# Editing a nanobody against CspD

The target is the cold shock-like protein CspD from Pseudomonadota.

Target sequence: MPTGTVKWFNNAKGFGFILPEGGGEDLFAHYSSVEMDGYRTLKAGQPVSFDIEQGDKGLHAKHIRVLKTPASADDSESQDNEKAPNLEDHLITES

Starting nanobody, numbered sequentially along the chain: EVQLQASGGGLVQAGGSLRLSCAASRSDVFKYYAGWYRQAPGKQRELVASIDLLGYIKYPDSVKGRFAISRDNAENTVYLQMNSLKPEDTAVYYCNTMNKDPEDFWGQGTQVTVSS

Here is the predicted structure of the unmutated complex.
């Protein structure tokens, strides 16, 4: 499953780019392709998973999901949770 | 190097029409985003139309139904059709694009003056 990191995202314009893991060209990321509840946006440094689509207008990311770093300190709880696989915290407050 | 050339401005009577053009010096300049903005004296620059890679188009309520953006990738040109012009549309109009870097690229403005 392709993964990467949000390079930047412009909230006013509704798009940005993703840096794919392992290299390659930056991928166009549109808010309409972001899968999340509520307001669909991305922030620089967020880890994401996605599909790569080769459209008539070039490569772009589809089905973009934010891979929030699970709170590793919370793994001591024994109840059902939405903990993802062991992912590092990729949130960067500044680019 | 990206260079944007906006043209098509001028003086027009209220109720008239103008078509602005913004030509790019290189291919694929408007691939990801093209926008038209305007700035009247003493006001902040504001969006009047934009189109993105997926074809999503935005207009503010002040121009919706009167302005239409279009993009011709083969000609590396973006257009703004302005109909039913009003004196309050008087401003300098700028075209705008972005590529893979977060920096905006701006053309020189073209003056639109709508007389009553």
């Amino acid at each position: 499953m392709p993964t990467g990191t949000v390079k930047w995202f412009n909230n006013a314009k509704g798009f940005g780019f993703i840096l794919p893991e392992g290299g390659g060209e930056d991928l166009f990321a549109h808010y309409s392709s972001v899968e999340m509840d509520g307001y669909r946006t991305l922030k620089a440094g967020q880890p994401v998973s996605f599909d790569i689509e080769q459209g008539d207008k070039g490569l772009h990311a589809k089905h973009i999901r934010v891979l929030k770093t699970p709170a590793s300190a919370d793994d001591s709880e024994s109840q059902d949770n939405e903990k993802a696989p062991n992912l590092e915290d990729h949130l960067i407050t500044e680019s | 190097e990206v260079q944007l050339q906006a043209s098509g401005g001028g003086l027009v009577q209220a109720g008239g029409s103008l078509r602005l053009s913004c030509a790019a010096s290189r291919s694929d300049v408007f691939k990801y985003y093209a926008g038209w903005y305007r700035q009247a004296p003493g006001k902040q620059r504001e969006l009047v139309a934009s189109i993105d890679l997926l074809g999503y188009i935005k207009y503010p309520d002040s121009v919706k139904g009167r302005f239409a953006i279009s993009r011709d990738n083969a000609e590396n040109t973006v257009y703004l059709q302005m109909n039913s012009l009003k004196p309050e549309d008087t401003a300098v109009y700028y075209c705008n694009t972005m590529n893979k870097d977060p920096e905006d690229f701006w053309g020189q403005g073209t003056q639109v003056t709508v007389s009553s």

None of these binders has been made or assayed, so all structures and outcomes are computed predictions.

## CDR1 and CDR2

Q: Would Tyr33Gly, in CDR1, hurt how this binder sticks to the target?

A: Yes, it is predicted to hurt badly. Tyr33 rests against target Lys13 and Phe15, whereas the glycine variant cannot be placed reliably on the target. Losing the ring probably removes important packing. The starting design remains the parent sequence, the best so far and the base for each edit.

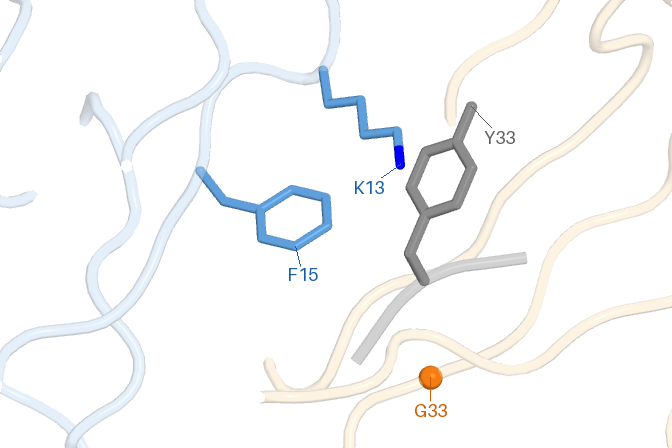
Tyr33Gly, with the old side chain in gray, the new residue in orange, and target Lys13 and Phe15 in blue. Each close-up shows one of several predicted models, with close polar atoms joined by dashes; the text counts only contacts that most of the models share.

Q: Before Leu54Phe goes on an order sheet, does this CDR2 edit hurt binding?

A: No, it is essentially neutral in the prediction. Leu54 touches target His30 and His60. Phenylalanine keeps both and also reaches target Phe28, but the added contact brings no clear benefit, and the edit is not kept.

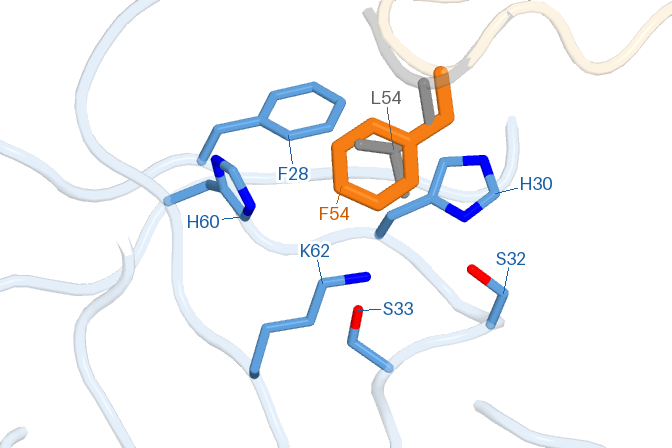
Leu54Phe with target Phe28, His30 and His60.

Q: Would you expect Tyr33Ser to destabilise the complex?

A: Yes, the complex is likely destabilised. Serine still touches target Phe15 and forms a hydrogen bond to target Lys13, while binder Tyr37 loses its own bond to that lysine. A small polar group seems a poor substitute for a broad ring, so tyrosine stays.

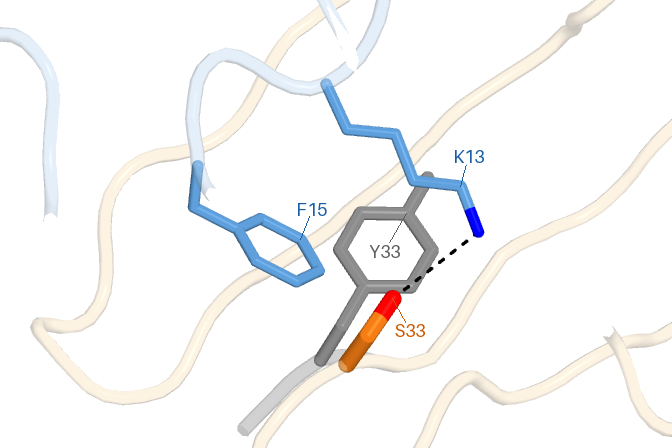
Tyr33Ser with target Lys13 and Phe15.

## CDR3 around target Trp8

Q: Assume Met98Lys is introduced. Is binding predicted to drop?

A: Yes, it is predicted to drop. Both side chains lie against target Trp8, Lys13 and Phe15, though a few contacts change elsewhere. The likely cost is placing a positive charge in a largely nonpolar patch beside another lysine. Methionine stays.

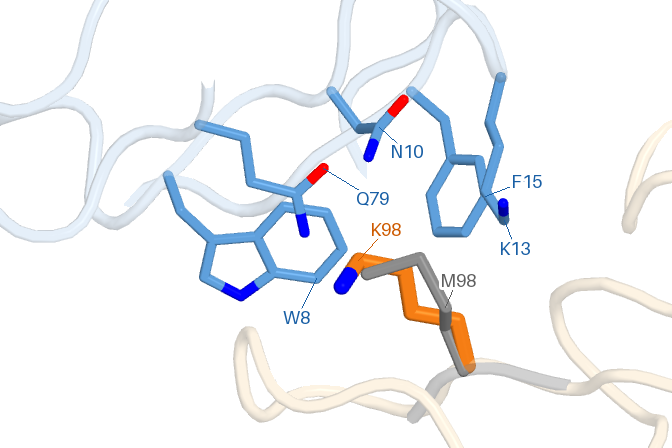
Met98Lys with target Trp8, Lys13 and Phe15, the old binder laid onto the new pose.

Q: Where does the Pro102Glu variant stand relative to the parent sequence?

A: Ahead of it in predicted binding. Glutamate, like proline, leans on target Trp8. Elsewhere, binder Tyr32, Leu53 and Met98 gain contacts with target Phe15, His60 and Asn10, respectively. Binder Leu54 leaves His60, and binder Lys100 loses a backbone hydrogen bond to target Lys7 and a salt bridge to target Glu25. Removing the rigid proline may let the loop settle differently, though this mixed exchange offers no single cause. Pro102Glu joins the parent sequence.

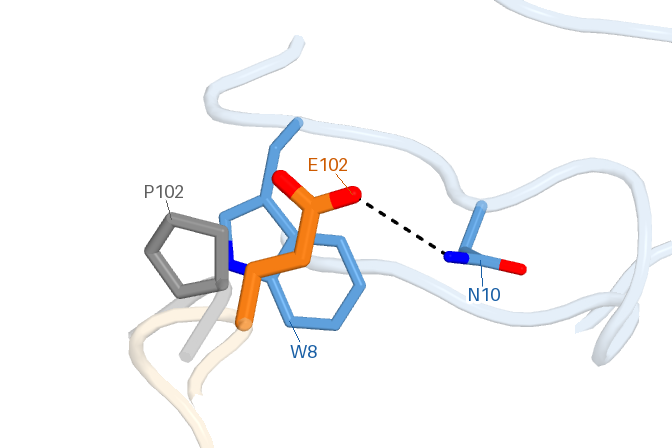
Pro102Glu with target Trp8 and Asn10.

## Around target Phe28 and His30

Q: Would Leu54Ile weaken the binder's hold on the target?

A: No, it likely has no real effect. In the current parent sequence, Leu54 meets target Phe28 and His30, while isoleucine reaches only His30. A nonpolar side chain of the same size appears sufficient, but the edit is not carried forward.

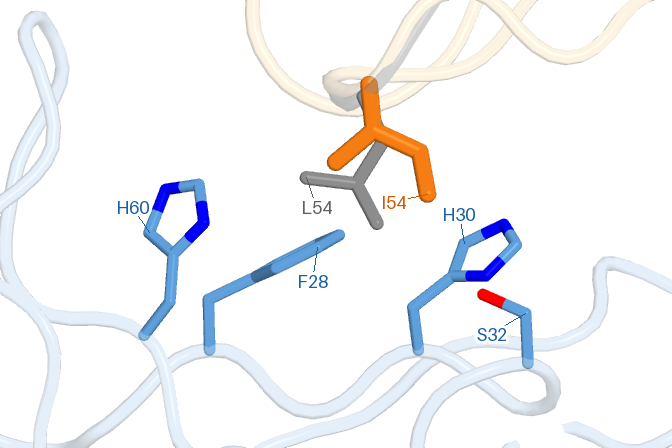
Leu54Ile with target Phe28, His30 and His60.

Q: Before anyone orders Asp52Asn, does this CDR2 edit harm binding?

A: No, it is predicted to be about neutral. Asparagine keeps the hydrogen bond to target His30 and packs against target Phe28 instead of His30. The binder shifts, gaining some contacts and losing others. The preserved bond may explain the tolerance on this parent sequence, which keeps aspartate.

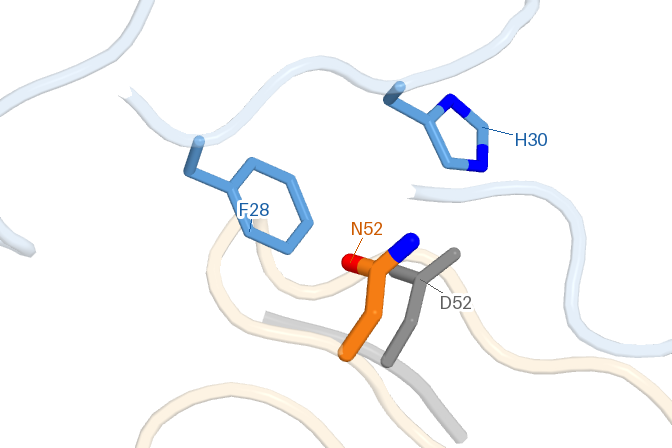
Asp52Asn with target Phe28 and His30.

Q: Should we expect Tyr32Trp, in CDR1, to make the complex less stable?

A: Yes, predicted stability falls. Both rings contact target Phe15, Phe17 and Phe28, so the contacts do not explain the loss. The bulkier tryptophan may fit this aromatic cluster less comfortably. Tyr32 is retained.

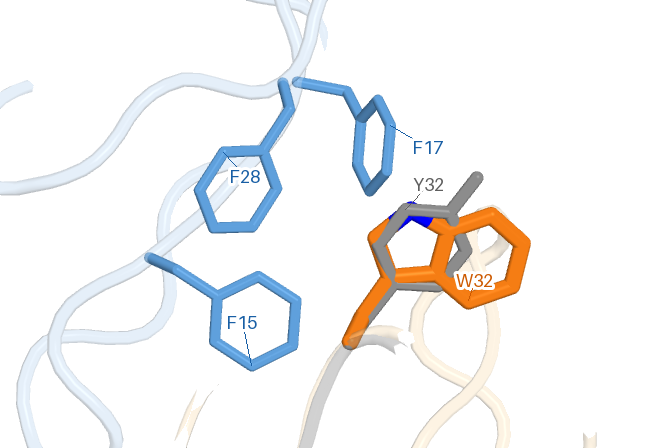
Tyr32Trp with target Phe15, Phe17 and Phe28, the old binder laid onto the new pose.

## CDR3 near target Asn10 and Lys13

Q: Suppose Asp104Leu is introduced. Does predicted binding fall?

A: No, it is predicted to rise. Asp104 forms a salt bridge with target Lys13, which leucine only grazes. As the pose shifts, binder Leu54 regains target His60 and binder Lys100 regains its backbone bond to target Lys7, while binder Lys31 and Tyr32 let go of target Lys57 and Phe15, respectively. The benefit may come from this repositioning, and salt bridges often yield little once the cost of shedding water is paid. Asp104Leu joins Pro102Glu in the parent sequence.

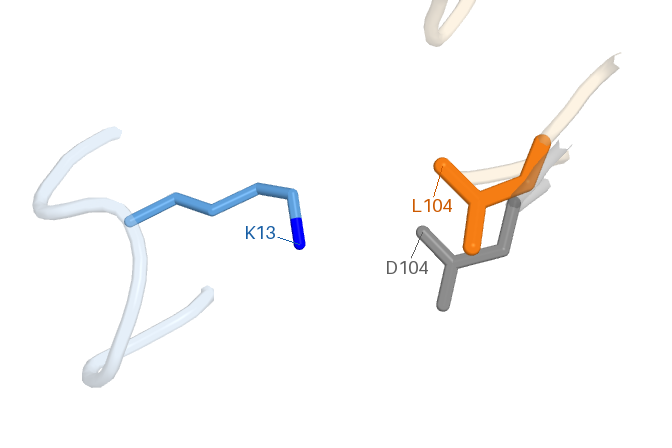
Asp104Leu with target Lys13.

Q: How does the Glu102Leu variant compare with the parent sequence?

A: It falls far behind in predicted binding. Glu102 now forms a hydrogen bond to target Asn10 as well as touching target Trp8. Leucine keeps the ring contact but cannot make that bond, which suggests the polar tip matters. Glutamate stays.

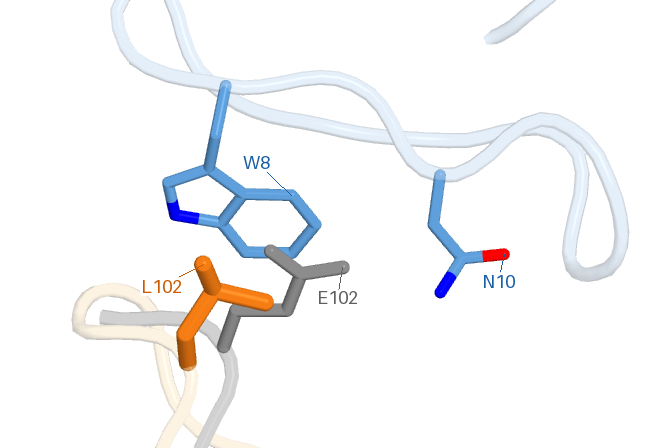
Glu102Leu with target Trp8 and Asn10.

## Along CDR2

Q: Would Asp52Gly hurt the binder's grip on the target?

A: Yes, a large loss is predicted. Asp52 now touches target Phe15 and hydrogen-bonds to target His30, while the glycine variant has no dependable bound arrangement. Removing the side chain probably takes away an anchor and may loosen the loop. The edit is dropped.

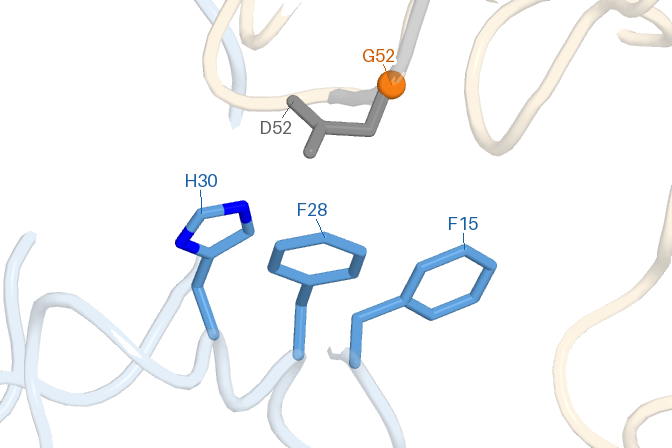
Asp52Gly with target Phe15, Phe28 and His30.

Q: If Leu53Arg were up for ordering, should we expect it to hurt binding?

A: Yes, predicted binding suffers greatly. Leu53 sits against target Phe28. Arginine keeps that contact, reaches target Lys57 and hydrogen-bonds to the backbone of target Gly58 and Leu59. However, the binder moves and its Tyr56 loses a hydrogen bond to target Ser32. The new bonds apparently cannot repay a disturbed fit, so leucine stays.

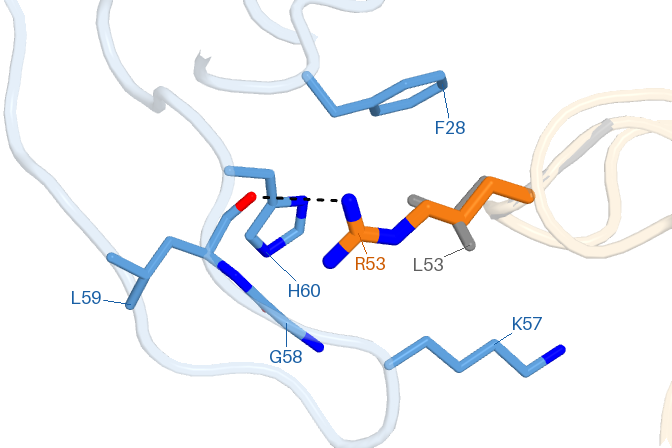
Leu53Arg with target Phe28, Lys57, Gly58 and Leu59, the old binder laid onto the new pose.

Q: Is Lys58Asp likely to destabilise the complex?

A: No, stability likely stays about the same. Lys58 hydrogen-bonds to the backbone of target Ala12 and Lys13, whereas aspartate finds no lasting partner in a shifted pose. Those bonds appear dispensable. The parent sequence is unchanged.

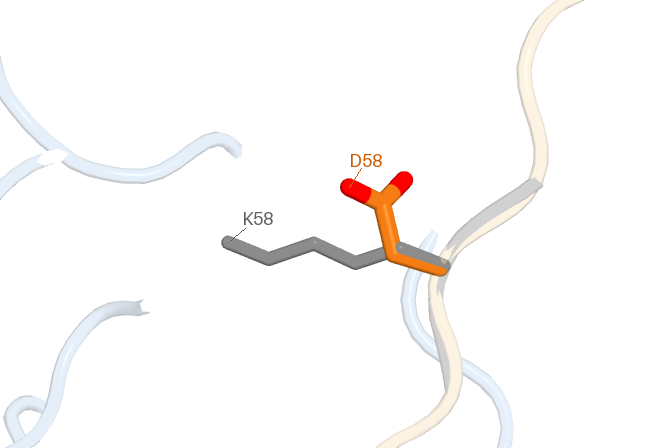
Lys58Asp, with no target residue near enough to be drawn.

Q: Assume Asp52Asn is introduced now that the parent sequence carries Leu104. Is binding expected to drop?

A: Yes, this time a drop is predicted. Asparagine again keeps the hydrogen bond to target His30, but trades target Phe15 for Phe28 as the pose shifts. The same edit was neutral before Asp104Leu, so its effect seems to depend on how the binder is seated. Aspartate stays.

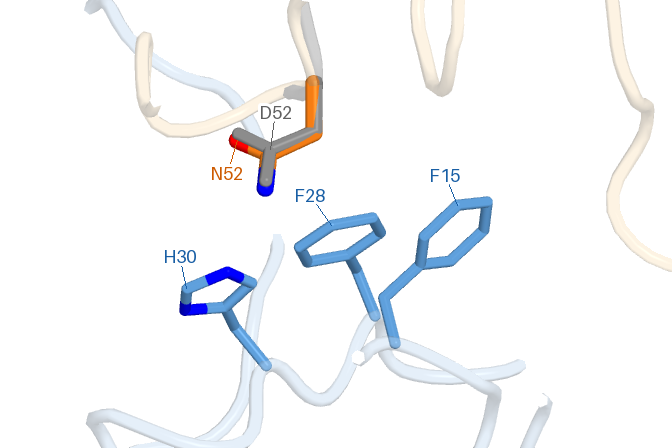
Asp52Asn with target Phe15, Phe28 and His30.

Q: Where does the Leu54Thr variant stand against the parent sequence?

A: Far behind in predicted binding. Threonine keeps leucine's contacts with target Phe28 and His30 but loses His60, which binder Leu53 picks up. Binder Tyr56 also parts from target Ser32. Since phenylalanine and isoleucine were tolerated on earlier parent sequences, threonine is probably too small or too polar. Leu54 remains.

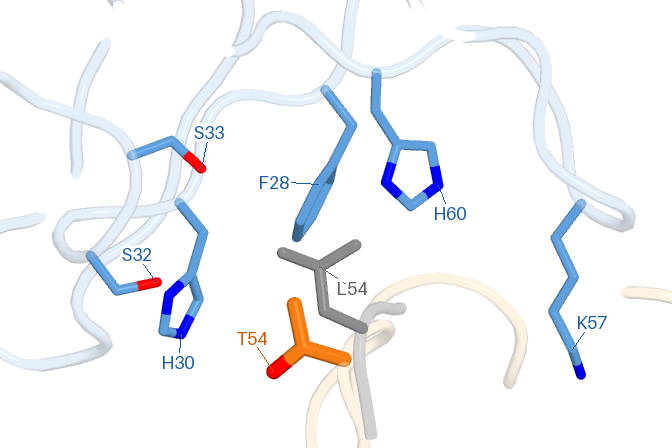
Leu54Thr with target Phe28, His30, Ser32 and His60.

## Nonpolar contacts in CDR3 and CDR2

Q: Would Met98Ile hurt how the binder sticks?

A: No, little effect is predicted. Although the pose shifts, isoleucine keeps methionine's contacts with target Trp8, Lys13 and Phe15. Taken with the lysine variant, this suggests that nonpolar character matters more here than exact shape. The edit is not kept.

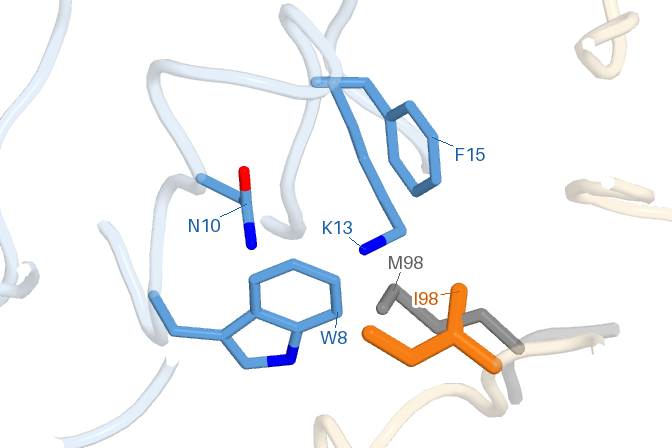
Met98Ile with target Trp8, Asn10, Lys13 and Phe15.

Q: Before Leu53Ile is ordered, does it cost any binding?

A: Yes, predicted binding suffers severely. Isoleucine keeps target Phe28 and adds target Lys57, but the binder shifts. Its Tyr32 gains target Phe15, while its Leu54 loses target His60 and its Lys100 loses the backbone bond to target Lys7. Branching closer to the backbone may spoil the fit. Leucine stays.

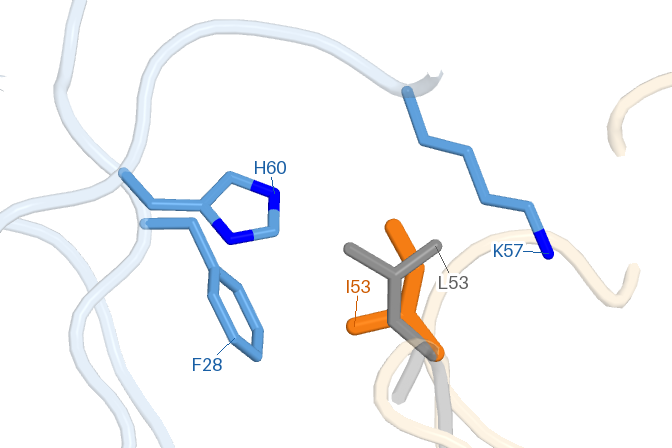
Leu53Ile with target Phe28, Lys57 and His60, the old binder laid onto the new pose.

## The whole interface

The best design carries Pro102Glu and Asp104Leu. It is predicted to bind far better than the starting nanobody, and its interface is modelled with confidence.

Final sequence: EVQLQASGGGLVQAGGSLRLSCAASRSDVFKYYAGWYRQAPGKQRELVASIDLLGYIKYPDSVKGRFAISRDNAENTVYLQMNSLKPEDTAVYYCNTMNKDEELFWGQGTQVTVSS

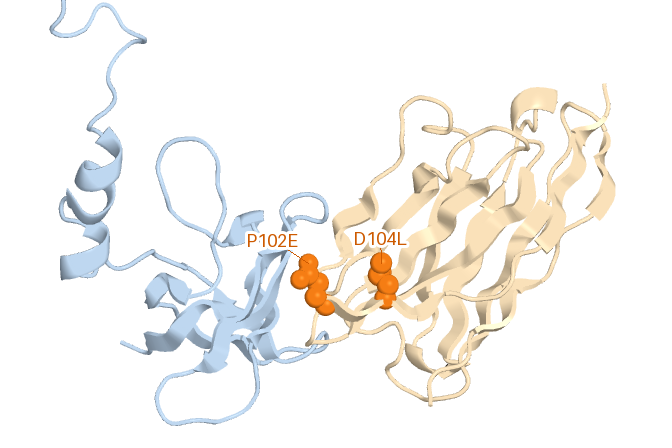
The final complex, with the target pale blue, the binder pale orange, and the side chains from Pro102Glu and Asp104Leu as orange spheres.

The predictions favor a binder that covers CspD's aromatic surface with well-fitted side chains. That means tyrosines at binder positions 32 and 33, leucine at 53, and sizeable nonpolar residues at 54 and 98. They also favor Asp52 bonding to target His30, and Glu102 lying on target Trp8 while bonding to Asn10. Binder Tyr56, Lys100 and Asp101 make further contacts, but no variant tests them.

Some polar contacts appear expendable: binder Lys58 can be replaced without clear cost, and leucine is preferred at 104 even though aspartate makes a salt bridge there. The changes to avoid are shrinking 33, enlarging 32 to tryptophan, and placing glycine or, alongside Leu104, asparagine at 52. The predictions also go against threonine at 54, lysine at 98, leucine at 102, and arginine or isoleucine at 53, despite the extra contacts those last two make.